# Nanobody variants against a Bacillota acylphosphatase

The target is acylphosphatase from Bacillota: MMERYLIKVLGRVQGVGFRYFAQSLAGTYSITGTVKNCEDATVRIEAQGEEKNLNKFLAEIRKGNRFVKVEDIVAKKIPTADNEKSFKIVY

The starting nanobody, numbered sequentially rather than by an antibody scheme: QVQLVESGGGLVQAGGSLRLSCAASGNISLSHYMAWFRRAPGKEREFVAAIDWLTGSTYYTDSVKGRFTISRDHAKNTVSLQMNSLRPEDTAVYYCARIRYGRNPTRPENADYWGQGTRVTVSA

Co-folded model of the target and the binder:
Amino acid sequence: MMERYLIKVLGRVQGVGFRYFAQSLAGTYSITGTVKNCEDATVRIEAQGEEKNLNKFLAEIRKGNRFVKVEDIVAKKIPTADNEKSFKIVY
Amino acid sequence: QVQLVESGGGLVQAGGSLRLSCAASGNISLSHYMAWFRRAPGKEREFVAAIDWLTGSTYYTDSVKGRFTISRDHAKNTVSLQMNSLRPEDTAVYYCARIRYGRNPTRPENADYWGQGTRVTVSA
């Protein structure tokens, strides 16, 4: 079942390649949506996909990498988008 | 703020079953564990079970393995503890807790939020 989440990612997540990291993972798990740096130093993600793929995507986001250090992920379910085909970095 | 509300406690005969539920409210972090702890009369709070909210990985104290099952429901924002083959030594107040990911969920001092507790009494 397709679901969509509005997600706020907290931690050392700006200026460390996070948005490209998220976009790569979205491709791997067939997630569509957007990722944006916010003025409060958080990253905002809208992520849509099958529930089990969303969980895998978010688990990899939480794991981070050498430069990305995720301290928390806060999420809220939102309505799905029709015909969304990509995961885009937005500014 | 997160609020945790337990339900499902009660009196049951040894060998019986109970299902505890913990409802969470507020803006729920996905990067945490949910856990059950229990406190028997005259004892300190002890770890029972935990689940990684995001991955579903589970952890149990040895004395409940094979008898208790922790599960979560993302849609309802609940965590449950199915307790089978109950014994008198399982008698306690059971507490739901939330622990930030990266901390050991078996330690009560690591919990950020606690429920009020629900009493479970197992009679011989």

All structures and binding outcomes here are computed by a model that assesses the interface, and none has been measured.

## Y101A

Y101A, in the binder's CDR3, is predicted to impair binding. The tyrosine lies against R62 on a target helix, and with alanine the model cannot place the binder reliably. An aromatic ring offers a broad surface to an arginine side chain, which a methyl group probably cannot replace.

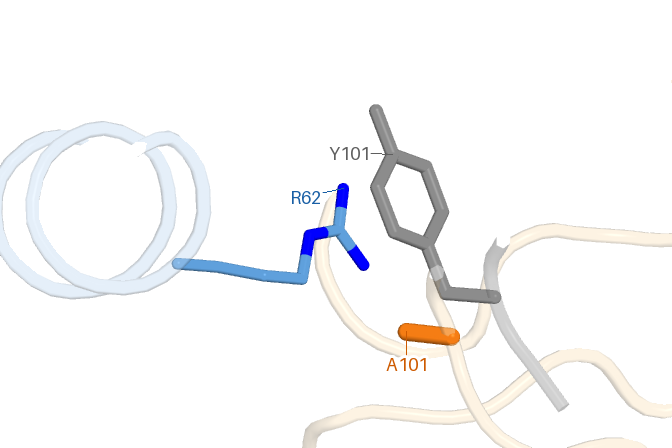
Y101A beside target R62, with the old side chain in gray, the new one in orange and the target's residues in blue. Here and below, any dashes link polar atoms that lie close in one sampled model; the discussion ignores those that don't recur across predictions.

## L54I

In CDR2, L54I gives a predicted gain. Leucine touches L58, A59 and R62 on the target helix, and isoleucine keeps these while also reaching N55. The two are the same size and similarly hydrophobic, so branching closer to the backbone seems to fit this surface better. This variant becomes the parent sequence.

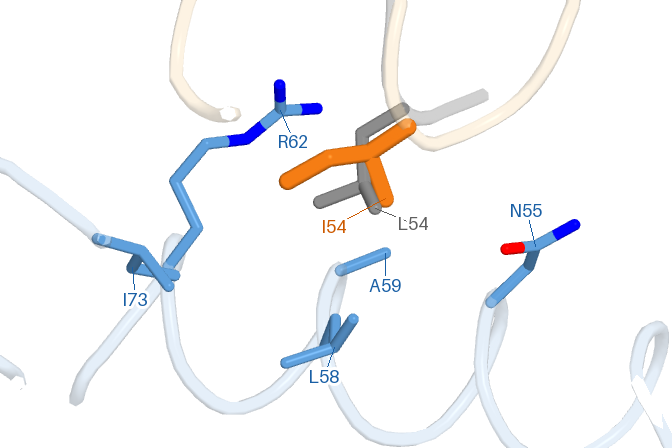
L54I with target N55, L58, A59, R62 and I73.

## S31T + I54L

Computed binding goes down with S31T + I54L. In CDR1, threonine extends the serine's contact with target D72 to R62 and I73, while restoring leucine in CDR2 gives up target N55. That reversal could explain the loss by itself, so the effect of threonine remains unresolved.

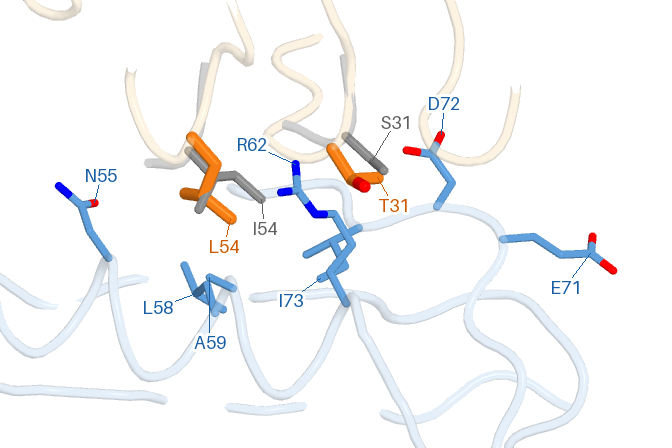
S31T + I54L with target N55, L58, A59, R62 and E71 to I73.

## S31E

S31E brings a large predicted loss. The binder's serine rests against D72 on a target strand, whereas the glutamate variant has no dependable docking geometry. With target E71 next door, a longer, negatively charged side chain plausibly meets both repulsion and crowding.

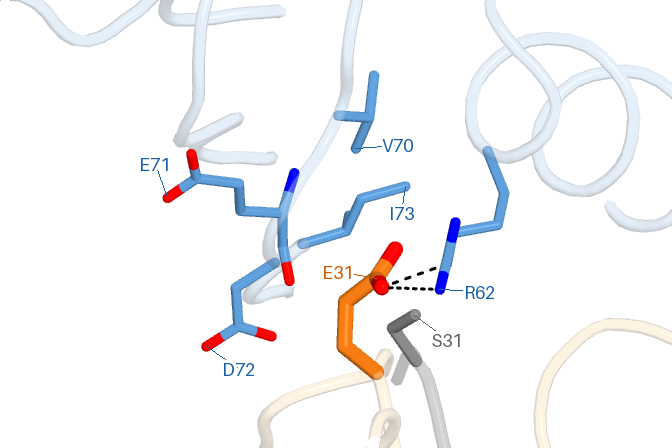
S31E with target R62 and V70 to I73.

## I54P

I54P is predicted to impair binding severely. The parent's isoleucine covers target N55, L58, A59 and R62, but with proline the binder's placement is uncertain. Proline restricts the backbone and has little reach, so it may distort CDR2 as well as remove packing.

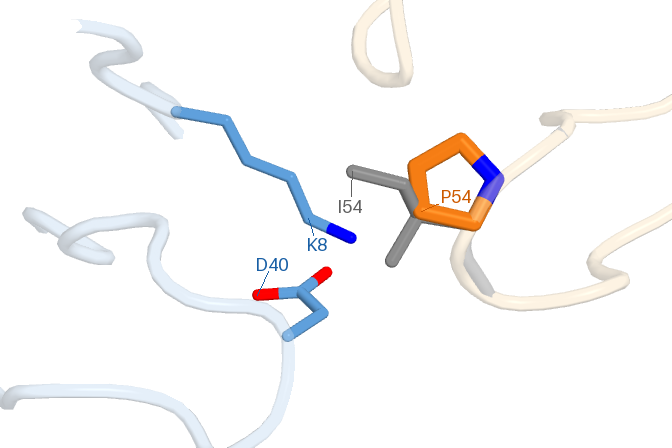
I54P, with the parent binder overlaid on the new pose and target K8 and D40 drawn.

## I54Y

With I54Y, computed binding falls sharply. Isoleucine's fit against the target helix gives way to a poorly defined complex. Tyrosine has plenty of nonpolar surface, so the likely difficulty is fitting a long, rigid ring where a compact side chain sat.

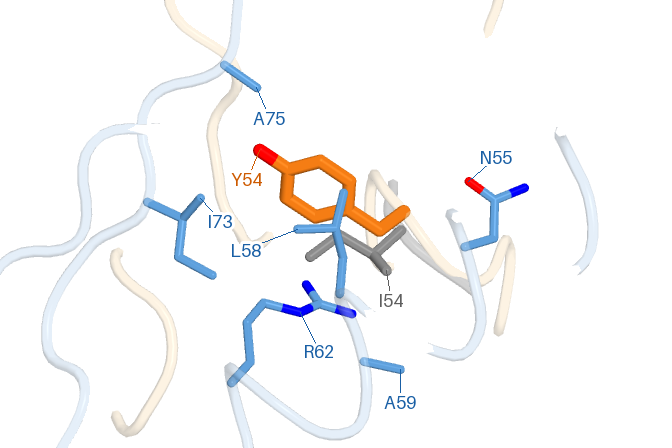
I54Y with target N55, L58, A59, R62, I73 and A75.

## I54Q

The predicted loss from I54Q is also large. No trustworthy arrangement replaces the isoleucine's contacts with the helix. A flexible chain ending in a polar amide is presumably a poor partner for target L58 and A59. The parent sequence keeps I54.

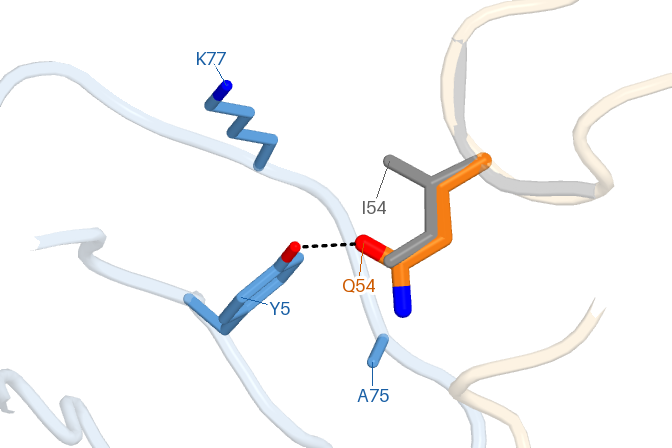
I54Q, with the parent binder overlaid on the new pose and target Y5, A75 and K77 drawn.

## L30I

L30I, in CDR1, produces a large predicted gain. Leucine makes a main-chain hydrogen bond with target I73 and touches A75. Isoleucine preserves both and adds packing against target I73 and L58, so it spans the strand and the helix. Beta-branched residues also favor an extended backbone, which may support the hydrogen bond. L30I joins L54I in the parent sequence.

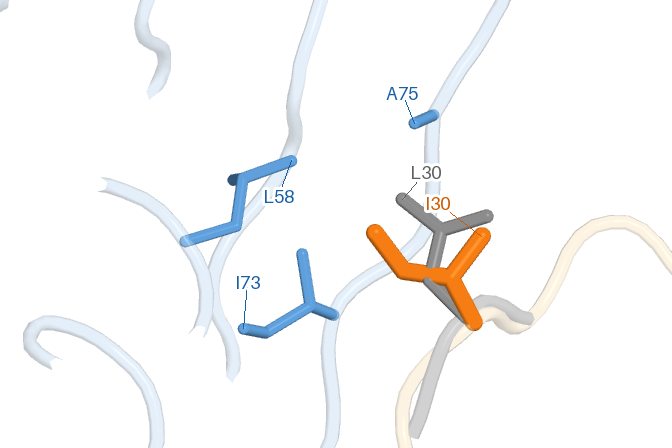
L30I with target L58, I73 and A75.

## I28L + R100M

Together, I28L + R100M are predicted to improve binding. In CDR1, leucine retains the isoleucine's contact with target V74 and adds a main-chain hydrogen bond to A75, lengthening the pairing along the strand. In CDR3, arginine has no persistent partner on the target, while methionine settles against D72. Either mutation could account for the gain, and both enter the parent sequence.

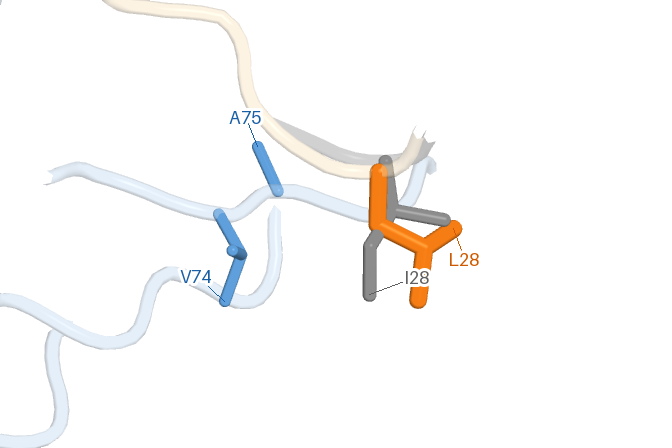
I28L with target V74 and A75.

## I54Q in the updated parent

In this background, I54Q again sends computed binding steeply down. Once the isoleucine on the target helix is replaced, the model is unsure where the binder sits. The added contacts in CDR1 and CDR3 apparently cannot compensate for a polar residue at this CDR2 position.

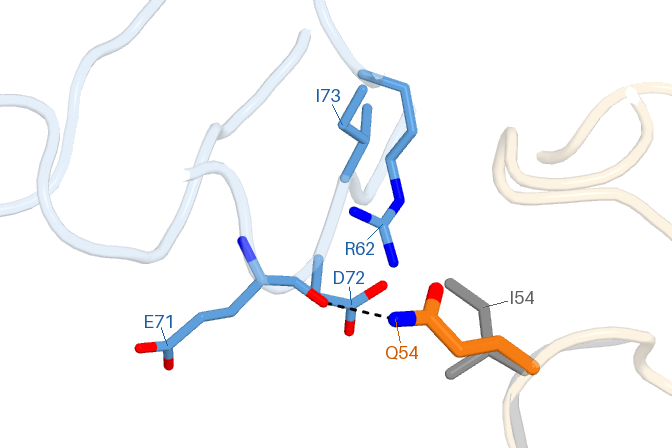
I54Q, with the parent binder overlaid on the new pose and target R62 and E71 to I73 drawn.

## I54W + Y101E

I54W + Y101E gives a large predicted loss. Both original residues touch target R62, and the double variant has no well-defined binding mode. Tryptophan may be too bulky, as tyrosine seems to be there. Glutamate could in principle pair with the arginine, but it sacrifices the aromatic ring. Their separate effects are unknown.

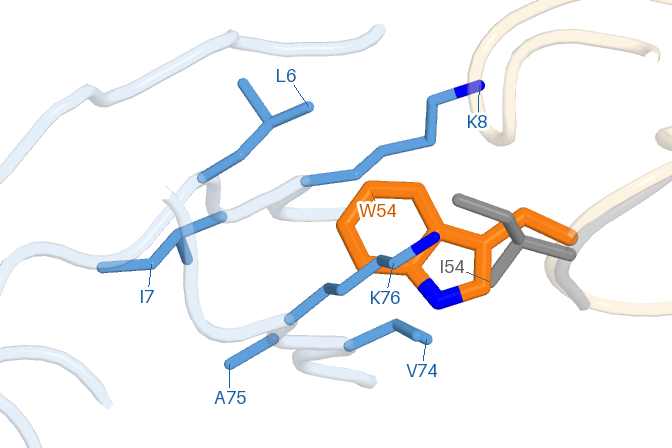
I54W, with the parent binder overlaid on the new pose and target L6 to K8 and V74 to K76 drawn.

## S31K + Y101N

Computed binding drops heavily with S31K + Y101N. In the parent, S31 now touches target D72 and I73, and Y101 meets target R62. The variant's geometry is too uncertain to assign contacts. Lysine might complement the acidic strand, but any benefit seems outweighed by its length, the loss of the tyrosine, or both.

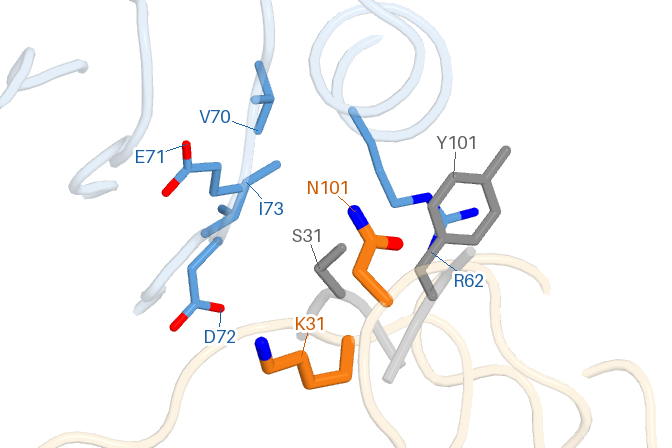
S31K + Y101N with target R62 and V70 to I73.

## L28V + I30L

L28V + I30L is predicted to impair binding greatly. Valine keeps the contact with target V74 and the main-chain bond to A75. Leucine at binder position 30 still bonds to target I73 and touches A75, but no longer packs against L58 or I73. Binder I54 also loses target N55. The earlier L30I result makes its reversal the likelier cause, though valine may contribute. Intact backbone pairing appears insufficient without the side-chain fit.

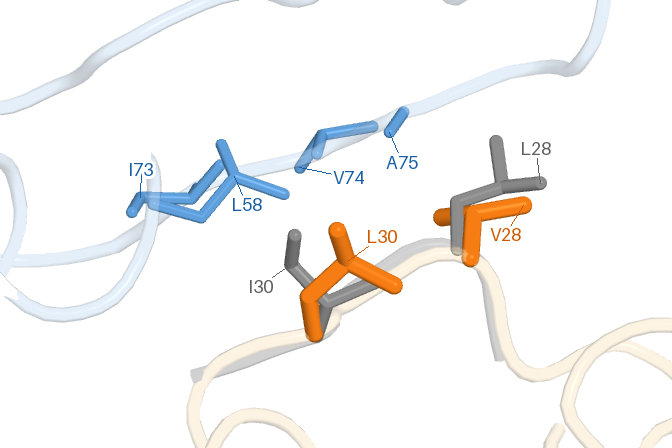
L28V + I30L with target L58, I73, V74 and A75.

## Y101D

A large predicted loss follows Y101D. The tyrosine's contact with target R62 is not replaced by any convincing arrangement of the complex. Despite its complementary charge, aspartate is short and costly to desolvate, and binder D52 already forms a salt bridge with that arginine in the parent. Covering the arginine may matter more than adding charge.

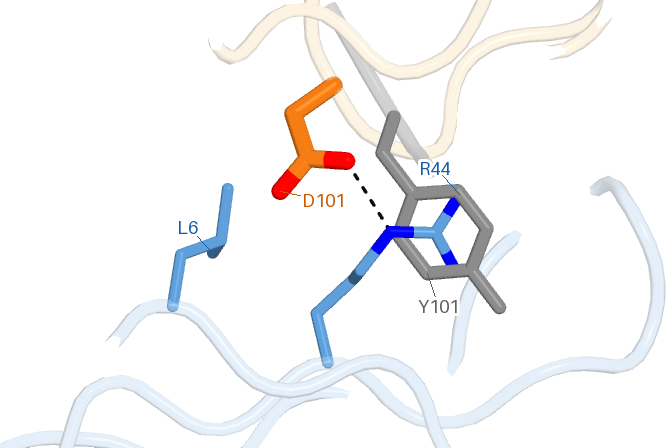
Y101D, with the parent binder overlaid on the new pose and target L6 and R44 drawn.

## S29D

S29D, in CDR1, lowers computed binding sharply. Serine forms a hydrogen bond with target D72, while the aspartate variant cannot be positioned with confidence. The mutation removes a hydroxyl donor and would put one carboxylate beside another, probably turning attraction into repulsion.

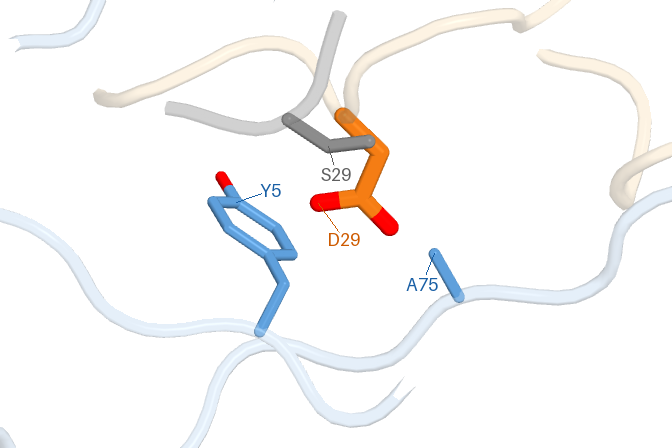
S29D, with the parent binder overlaid on the new pose and target Y5 and A75 drawn.

## Y101Q

Y101Q is predicted to impair binding strongly. Glutamine still lies against target R62 and even forms a hydrogen bond with it, although binder I54 loses target N55. These contacts do not readily explain so large a loss. The ring may provide a rigid surface for which a hydrogen bond is no substitute.

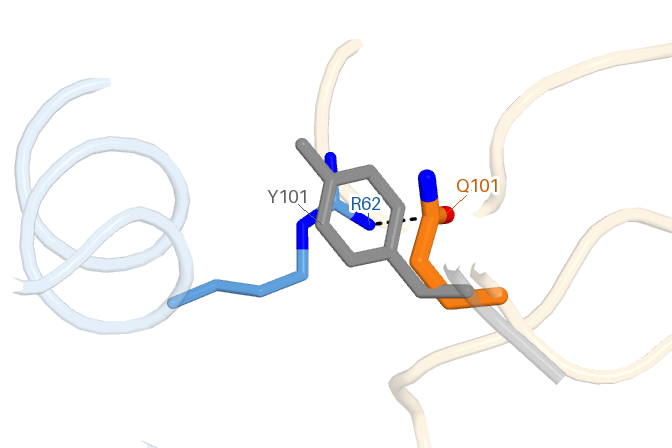
Y101Q with target R62.

## L28T + S31N

For L28T + S31N, the result is a predicted loss. Threonine retains the main-chain bond to target A75 but loses the hydrophobic contact with V74. Asparagine keeps target D72, trades I73 for R62 and bonds to the backbone of E71. Binder I54 again loses target N55. The new polar contact seems not to repay the lost packing, though neither mutation is tested alone.

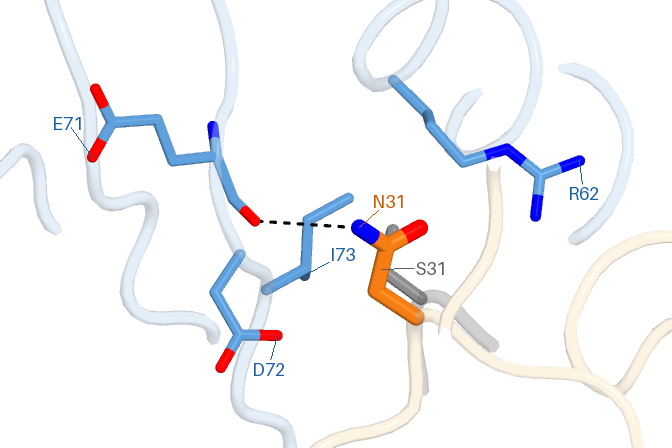
S31N with target R62, E71, D72 and I73.

## M100F

Computed binding goes down with M100F. The binder's methionine rests against target D72, whereas phenylalanine only grazes it. A flexible, unbranched chain can probably follow this surface more closely than a rigid ring, and the parent sequence retains M100.

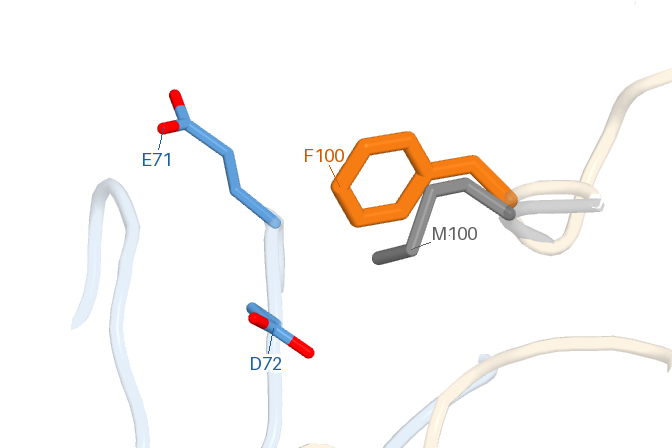
M100F with target E71 and D72.

## I28L + L30I + L54I + R100M

The highest-ranked variant carries I28L + L30I + L54I + R100M. It shows a large predicted gain over the start, and its interface is modelled with confidence.

Its sequence is: QVQLVESGGGLVQAGGSLRLSCAASGNLSISHYMAWFRRAPGKEREFVAAIDWITGSTYYTDSVKGRFTISRDHAKNTVSLQMNSLRPEDTAVYYCARIMYGRNPTRPENADYWGQGTRVTVSA

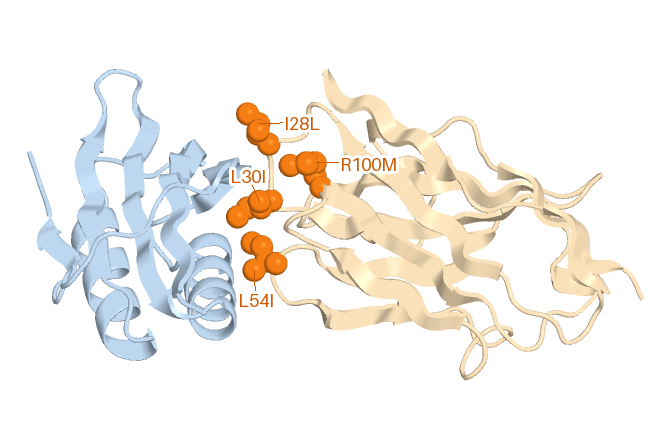
The whole final complex, with the target in pale blue, the binder in pale orange and the side chains of I28L, L30I, L54I and R100M as orange spheres.

## What this target wants from a binder

The predictions favor a binder that pairs with the target strand from D72 to A75 while covering the neighboring helix from N55 to R62. Binder L28 and I30 supply the main-chain hydrogen bonds and aliphatic packing along the strand, with I30 also reaching target L58. Binder I54 covers the helix. Shape matters at positions 30 and 54, where isoleucine outranks even leucine.

Around these residues, the predictions favor small, neutral serines at binder positions 29 and 31, next to target D72. At position 100, methionine is preferred to phenylalanine. Target R62 is best served by the ring of binder Y101, alongside a salt bridge from binder D52, which no variant tests.

They argue against acidic residues at binder positions 29 and 31, against proline, aromatic bulk or a polar amide at 54, and against small, acidic or amide replacements for Y101. In these models, an added side-chain hydrogen bond or a complementary charge is no reliable substitute for close packing.